A binder for this site on a LysR family transcriptional regulator from Paracoccaceae has to satisfy several kinds of chemistry at once. Loops present a tryptophan, prolines, small aliphatic side chains and exposed backbone, while a neighbouring helix carries both an acidic and a basic residue. The problem is to cover the nonpolar surface without leaving polar groups stranded or pushing like charges together. All structures and outcomes here are computed, with effects on binding judged in silico and never measured.

Target sequence: MFGPDQARPVVRLTAGTATAMFLADKFCTLSQPGDAFRLNFVTTEAVLDIAHREVDLGIRNRPAEAGNLASRPLGVLRFASYRSWAVPRPELLEWVAMDPTHARHPAARWLHDQNLPVAVEANSVATVHELVRAGAGIGVMPCLTGDCDPSLTRAGPLIEDLTETQHLVMHADDRHLPHIRCVIDRIVALYEQNAELLAGSRPLRN

The starting binder is a nanobody of 114 residues: QVQLVESGGGLVQAGGSLRLSCAASGSTLSRYTAGWYRQAPGKQRELVAAITTLGQINYADSVKGRFTLSRDNAKNTVYLQMNSLKPEDTAVYYCNVARYSEYWGQGTQVTVSS

Folding the sequences together gives this model.
């Protein structure tokens, strides 16, 4: 156990953009004054290697597959399409899509598979969100993102094909280390406390 | 902190006109979805008109052709020109802006007498 004037161990947590932003918004629940560790949010849509300790914890849409990993379900994440509520003719909107070379998440691939007219493409989730907010078109995003944005409204029903169960993944040997266990327990509690938002049961509009 | 100051409400005869103003401070208004809502006694708050950051304007059906929303970026102000006013337009009118956060003005009373 390290003293206050030593470097604290770092718990590296990888997640996709929307999940990472959700966790960061709830940072006071995940990290407290006097914790014997620091957090490092490693935000990426790419899958990082936990088995070789590139990161310590990961939130993924599938359980662990490697024998030296442990995983547990966290909760359901749902998706919908969103638009600005200030757009005058929403029936005429085209779509805002991730370009095909950066469409790693099933939501981005789902949109391309619909063969719908695309007004504009972007190579990041954050840019897609800003374009939707500005009124450039309809975008697909998790409900935790779209339902919490006061400039947006749902453009359609929940997209059931995109519903996923998120899993917390870690190295099996590490799940009992005090600082890892602390972060695991706090993430689990946070998901339980926010289950309705993540599942799309709390829209701000419509 | 964004602050919104509304003005221009009052009493007017049916068929008359009013111009509501919403001056913003603390941020640049053109970066927000902006608009006007109204609430009559015993009714739900409803959208009257709104503008996207790209400049698209949405009007409620009940006001189309009578009301005009505009934005003056130099004055950091959103206007609602209300023409051909009807008693049904009587309400408290609220300025609203939204982006990452949502902000509301205090409301300005518009009363249209027959």
């Amino acid at each position: 156990m390290f003293g206050p004037d030593q470097a604290r161990p770092v718990v590296r947590l990888t997640a996709g953009t929307a999940t990472a932003m959700f966790l960061a918004d709830k940072f006071c629940t995940l990290s407290q004054p006097g914790d014997a560790f620091r957090l490092n949010f490693v935000t990426t849509e790419a899958v990082l290697d936990i088995a070789h300790r590139e990161v310590d914890l990961g939130i993924r849409n599938r359980p662990a597959e490697a024998g030296n990993l442990a995983s547990r379900p966290l909760g359901v994440l749902r998706f919908a399409s969103y638009r600005s509520w200030a757009v005058p003719r929403p029936e005429l909107l085209e779509w805002v899509a991730m370009d095909p070379t950066h469409a790693r998440h099933p939501a981005a691939r789902w949109l391309h598979d619909q063969n719908l007219p695309v007004a504009v493409e972007a190579n990041s989730v954050a840019t897609v969100h800003e374009l939707v907010r500005a009124g450039a078109g309809i975008g697909v995003m998790p409900c935790l993102t779209g339902d919490c944005d006061p400039s947006l409204t749902r453009a359609g029903p929940l997209i059931e094909d995109l519903t996923e169960t998120q899993h917390l993944v870690m190295h099996a040997d590490d799940r009992h280390l005090p600082h890892i266990r602390c972060v695991i327990d706090r993430i689990v509690a946070l998901y339980e406390q926010n289950a309705e938002l993540l599942a799309g049961s709390r829209p701000l509009r419509n | 902190q964004v602050q919104l100051v509304e003005s221009g409400g009052g009493l007017v005869q049916a068929g008359g006109s009013l111009r509501l103003s919403c001056a913003a401070s603390g941020s640049t208004l053109s970066r927000y979805t902006a608009g006007w809502y109204r609430q009559a006694p015993g009714k739900q708050r409803e959208l009257v008109a709104a503008i996207t950051t790209l400049g698209q304007i949405n009007y409620a059906d009940s006001v189309k052709g009578r009301f005009t929303l505009s934005r003056d970026n130099a004055k950091n102000t959103v206007y609602l020109q209300m023409n051909s006013l009807k008693p049904e337009d009587t309400a408290v009118y609220y300025c609203n802006v939204a982006r990452y956060s949502e902000y509301w003005g205090q409301g300005t009373q518009v009363t249209v007498s027959s």

Numbering runs sequentially along each chain and follows no antibody scheme. In the starting model, binder residues Thr33 (CDR1), Tyr37 and Leu47 (framework) and Ala50 (CDR2) gather around the target's Trp85. The rest of the CDR2 contact lies along target residues 85–88 and 134–136, with Thr52, Gln56 and Asn58 hydrogen-bonding to their backbone. CDR3 reaches the target's helical Glu130 and Arg133, as well as Pro150, Ser151 and Arg205 in loops.

Trial 1 makes the binder replacements Thr33→Tyr and Leu54→Phe, and it underperforms the starting design in silico by a wide margin. Thr33 lies against the target's Trp85, and Leu54 covers its Ala134, Gly135 and Ala136. The variant cannot be placed reliably, so its contacts are unknown. Aromatic rings may be too bulky here, although either replacement could be responsible.

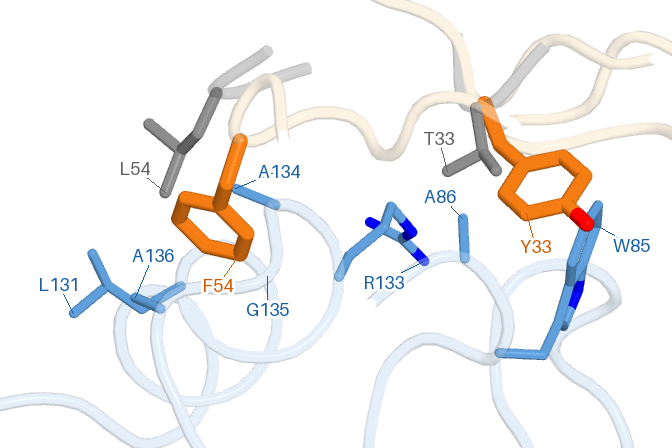
Thr33→Tyr and Leu54→Phe laid onto the earlier pose near target Trp85 and Ala134–Ala136, with old side chains gray, new ones orange and target residues blue. These views use one predicted model apiece and draw its polar contacts as dashes; only those that persist from model to model count as bonds in the text.

Trial 2 pairs Thr33→Lys with Thr52→Ile and also underperforms heavily in silico. The binder's Thr52 rests on target Ala86 and Val87 and hydrogen-bonds to the backbone of Ala134. Isoleucine keeps the branched shape but has no hydroxyl, while lysine brings a long, charged chain to the position beside target Trp85. With no dependable pose, both remain only possible causes.

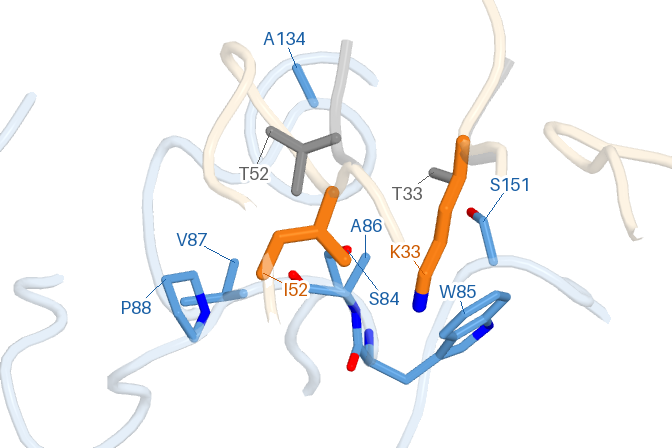
Thr33→Lys and Thr52→Ile laid onto the earlier pose, with target Trp85, Ala86, Val87 and Ala134.

Trial 3 moves to CDR3 with Tyr100→Trp and Ser101→Leu, which underperform the starting design in silico. The binder's Tyr100 hydrogen-bonds to target Glu130 and leans on Arg133. Tryptophan lies against target His129 and Arg133 but loses the bond to Glu130, which may explain the drop. Leu101, like the serine, only grazes target Pro150, so its added nonpolar surface finds little to cover.

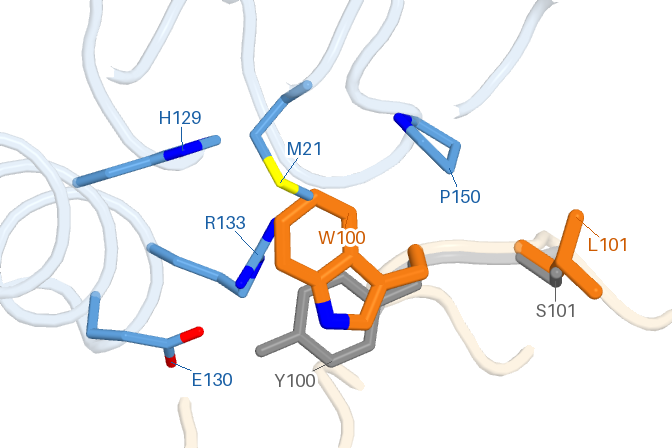
Tyr100→Trp and Ser101→Leu with target His129, Glu130, Arg133 and Pro150.

In trial 4, Asn96→Phe and Arg99→Phe together outperform the starting design in silico. At the base of CDR3, Asn96 hardly reaches target Trp85, whereas Phe96 settles on Pro150 and Ser151. Aromatic rings often pair well with proline. At binder position 99, phenylalanine gives up a salt bridge to target Glu130 for packing on that residue, and removes a positive charge from beside target Arg133.

Other contacts rearrange too. The binder's Thr33 and Tyr37 leave target Trp85, and Ala50 leaves Ala86. Thr33 now hydrogen-bonds to the backbone of target Arg133, and Tyr37 both rests on Pro150 and bonds to its backbone. This trial cannot divide the credit between the replacements, and both are carried forward in the best design so far.

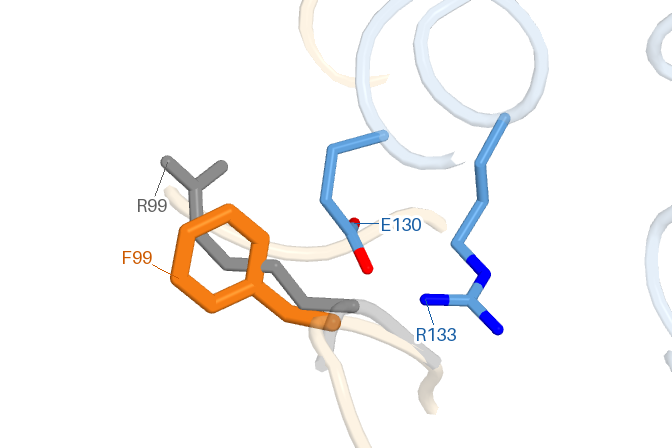
Arg99→Phe near target Glu130 and Arg133, with the old binder laid onto the new pose.

Trial 5 introduces Thr33→Met and Leu54→Arg. In silico, it severely underperforms the best design so far. Methionine cannot supply the hydroxyl of Thr33, a residue now bonded to the target's Arg133 backbone. Arginine puts a charge where Leu54 covers the methyl group of target Ala134. Either mismatch could matter, but the model offers no trustworthy pose to examine.

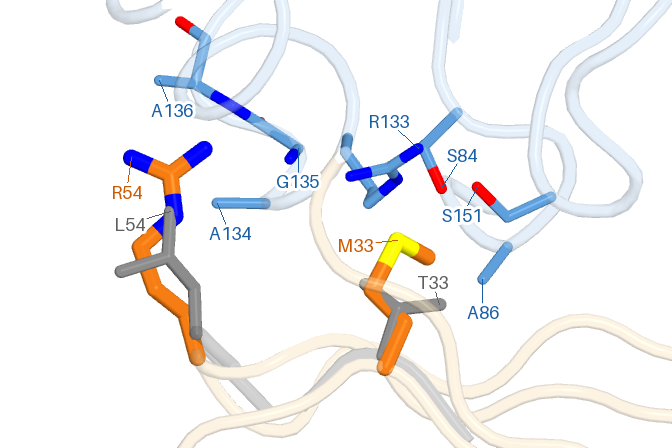
Thr33→Met and Leu54→Arg laid onto the earlier pose, with target Arg133, Ala134 and Gly135.

Trial 6 combines Phe99→Arg with Tyr100→Phe and outperforms the best design so far in silico. The restored Arg99 only brushes target Glu130 and Arg133, without recovering its original salt bridge. Phe100 does what Tyr100 does in the preceding design, packing on target Glu130 and hydrogen-bonding to it through the binder's backbone. The tyrosine hydroxyl therefore seems dispensable in this pose, though the contacts do not explain the gain. Both replacements are kept, so the best design so far carries Phe96, Arg99 and Phe100.

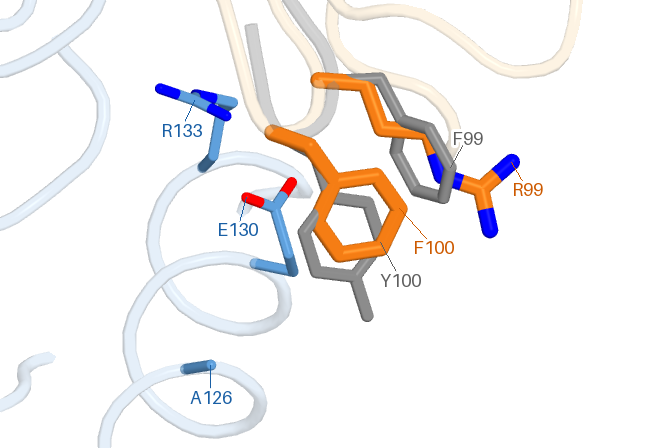
Phe99→Arg and Tyr100→Phe with target Ala126, Glu130 and Arg133.

With Phe96→Asn and Arg99→Gly, trial 7 greatly underperforms that design in silico. The pose shifts, and Asn96 gives up the packing on target Pro150 and Ser151 for a faint touch on Trp85. Gly99 makes only glancing contacts. The binder's Thr33 and Tyr37 return to target Trp85 and lose their bonds to the Arg133 and Pro150 backbone. This reverses much of the rearrangement in trial 4 and suggests that Phe96 holds the newer pose, although glycine may also loosen CDR3.

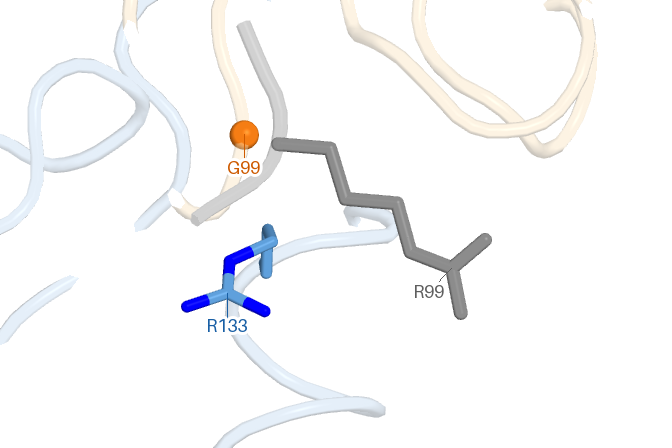
Arg99→Gly near target Arg133, with the old binder laid onto the new pose.

Trial 8 changes CDR2 through Leu54→Ala and Gln56→Lys, and underperforms the best design so far by a long way in silico. Alanine has much less surface than leucine to lay on target Ala134. The binder's Gln56 packs on target Val87 and Gly135 and hydrogen-bonds to the Gly135 backbone, and lysine would exchange its neutral amide for a charge. These explanations are tentative because no convincing pose emerges.

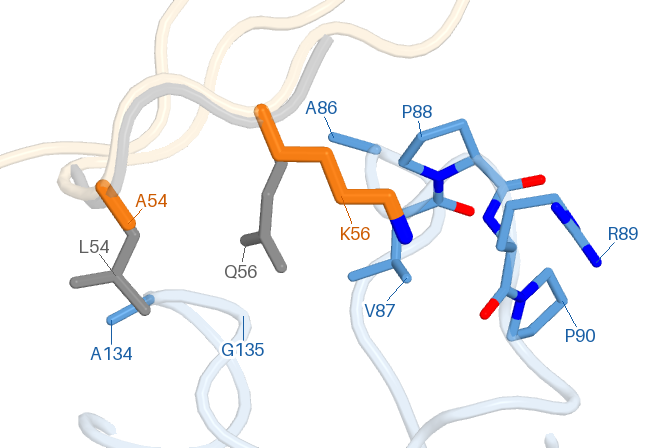
Leu54→Ala and Gln56→Lys laid onto the earlier pose, with target Val87, Pro88, Ala134 and Gly135.

Trial 9 tries Gln56→Tyr and Phe100→Asn, and the pair markedly underperforms in silico. Tyr56 covers target Val87, Pro88 and Gly135 but loses the hydrogen bond to Gly135. Asn100 retains the backbone bond to target Glu130 without the ring's packing. The binder's Asn58 also loses a backbone-to-backbone bond with target Ala86. The added contact with Pro88 apparently cannot make up for these losses.

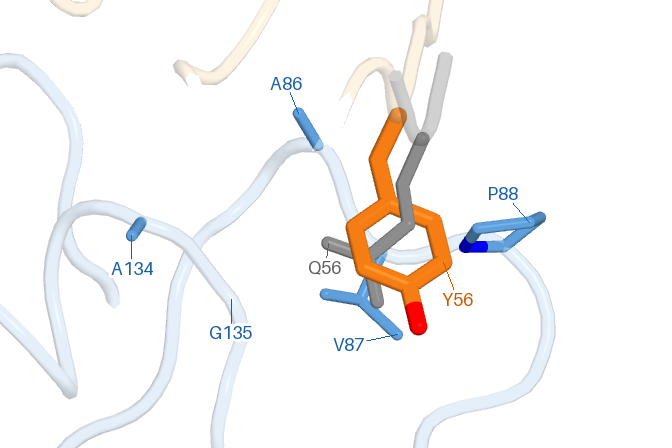
Gln56→Tyr with target Val87, Pro88 and Gly135.

Ile57→Pro and Arg99→Val make up trial 10, which underperforms sharply in silico. Neither original residue has much direct contact: Ile57 skims target Ala86 and Pro88, and Arg99 skims Glu130 and Arg133. Lost contacts thus explain little, and the variant has no reliable pose. Proline might distort the binder's backbone between Gln56 and Asn58, both of which hydrogen-bond to the target, but a cost from valine cannot be excluded.

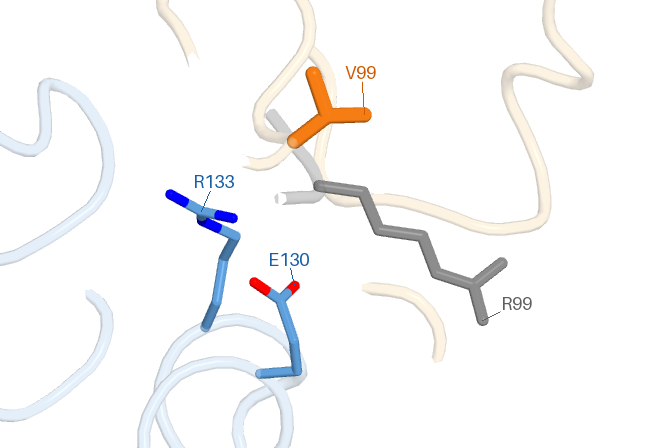
Arg99→Val laid onto the earlier pose, with target Glu130 and Arg133.

Trial 11 enlarges two side chains with Ala50→Ile and Phe96→Trp. The result underperforms the best design so far in silico. Ile50 extends the alanine's contact with target Trp85 to Ala86 and Ser151, Trp96 stays on Pro150 and Ser151, and the binder's Thr33 gains packing on target Arg133. The binder's Glu102 even moves clear of the like charge on target Asp149. However, Tyr37 loses a hydrogen bond to target Arg205, and Asn58 loses its backbone pairing with Ala86. The extra bulk may nudge these polar partners apart.

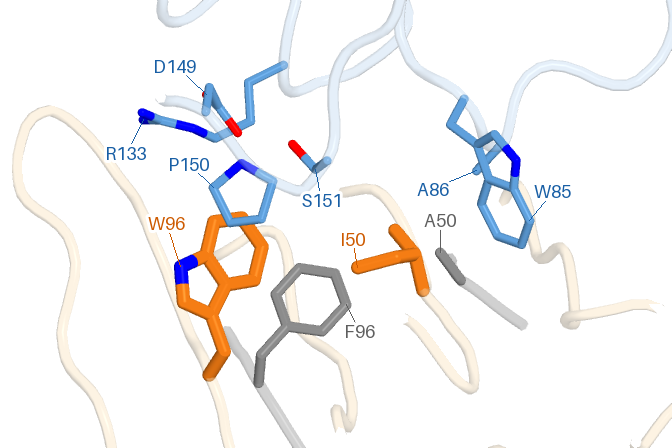
Ala50→Ile and Phe96→Trp with target Trp85, Ala86, Pro150 and Ser151.

Trial 12 brings together Thr52→Asn and Phe96→Asn, and it strongly underperforms in silico. The binder's Thr52 both touches target Ala134 and bonds to its backbone. Asparagine can also donate a hydrogen bond, but with a different reach and shape. The ring that covers target Pro150 is removed at the same time, so the absence of a credible pose cannot be blamed on position 52 alone.

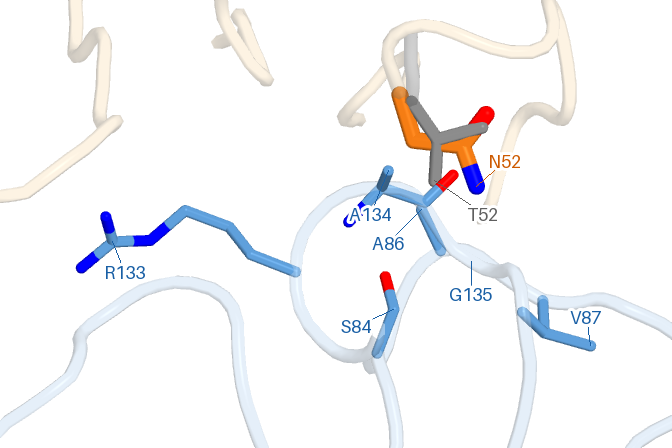
Thr52→Asn laid onto the earlier pose, with target Arg133, Ala134 and Gly135.

In trial 13, the replacements are Thr52→Val and Gln56→Ser. This variant, too, underperforms by a large margin in silico. Valine is nearly threonine's shape but lacks a hydroxyl for the target's Ala134 backbone, and serine is probably too short to reach Gly135 as glutamine does. The pose is uncertain, but the outcome is consistent with these CDR2 hydrogen bonds helping to locate the binder.

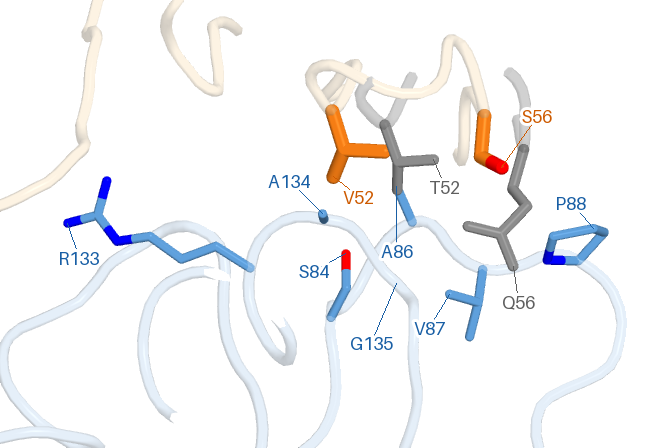
Thr52→Val and Gln56→Ser with target Val87, Ala134 and Gly135.

Trial 14, with Tyr59→Thr and Phe100→Ile, underperforms the best design so far in silico. Binder position 59 is only marginally in contact with target Trp85, before and after. Ile100 preserves the backbone bond to target Glu130 but no longer packs against it, like asparagine in trial 9. A flat ring may suit this surface better than a branched aliphatic chain, although Thr59 could also affect the binder's own structure.

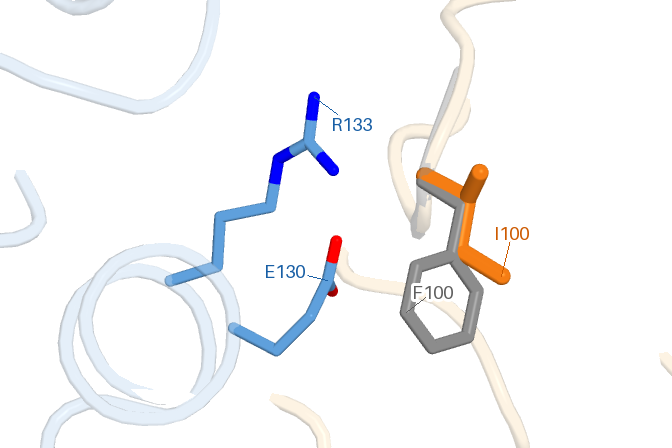
Phe100→Ile with target Glu130 and Arg133.

Trial 15 makes Leu54→Asn and Ala98→Glu, and in silico it drastically underperforms. The binder's Ala98 sits against target Arg133, so glutamate might seem a natural partner. Yet it needs more room, and the target's acidic Glu130 and Asp149 are in the neighbourhood. Asparagine meanwhile puts a polar group in place of leucine's nonpolar contact with target Ala134. No pose is firm enough to tell these effects apart.

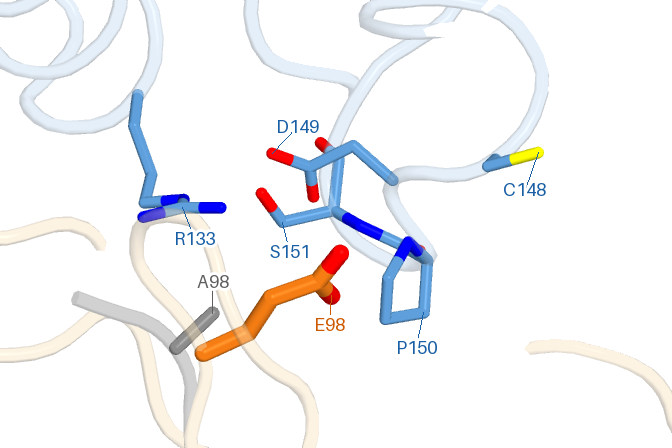
Ala98→Glu laid onto the earlier pose, with target Arg133, Asp149 and Pro150.

Trial 16 applies Phe100→Val and Ser101→Pro, which underperform very substantially in silico. Valine removes the ring that lies on target Glu130. The binder's Ser101 scarcely meets target Arg133, but proline there would restrict the backbone next to residue 100 and could disturb its hydrogen bond to Glu130. This remains an inference, since the variant is not confidently placed.

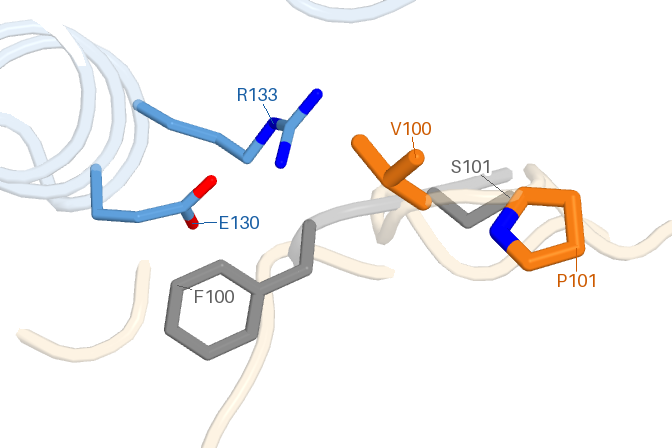
Phe100→Val and Ser101→Pro laid onto the earlier pose, with target Glu130 and Arg133.

The best design overall comes from trial 6. It differs from the start only by Asn96→Phe and Tyr100→Phe and outperforms it in silico, with an interface predicted at moderate confidence.

Final sequence: QVQLVESGGGLVQAGGSLRLSCAASGSTLSRYTAGWYRQAPGKQRELVAAITTLGQINYADSVKGRFTLSRDNAKNTVYLQMNSLKPEDTAVYYCFVARFSEYWGQGTQVTVSS

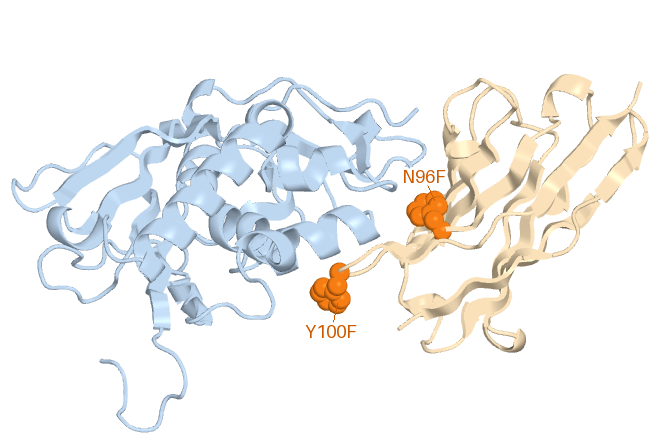
The whole final complex, with the target pale blue, the binder pale orange and the side chains that differ from the start as orange spheres.

For this target, the predictions favor phenylalanine at binder position 96, over target Pro150 and Ser151, and at position 100, against Glu130. They favor neutral hydrogen-bonding side chains of the original length for the target's backbone: Thr33 for Arg133, Thr52 for Ala134 and Gln56 for Gly135. Leucine at binder position 54 appears suited to covering target Ala134, and small alanines remain preferred at 50 and 98. The binder's Tyr37, Leu47, Asn58, Glu102 and Trp104 complete the modelled interface, chiefly around target Trp85, Arg133 and Pro150, but are never varied.

The predictions argue against long or bulky side chains at binder position 33, charges at 54, 56 or 98, tryptophan at 96 or 100, non-aromatic residues at 100, and proline beside residues that hydrogen-bond to the target. Every trial changes two residues, so each of these preferences is an inference from pairs. Taken together, they favor adding nonpolar contact only where the hydrogen bonds to the target's backbone are preserved.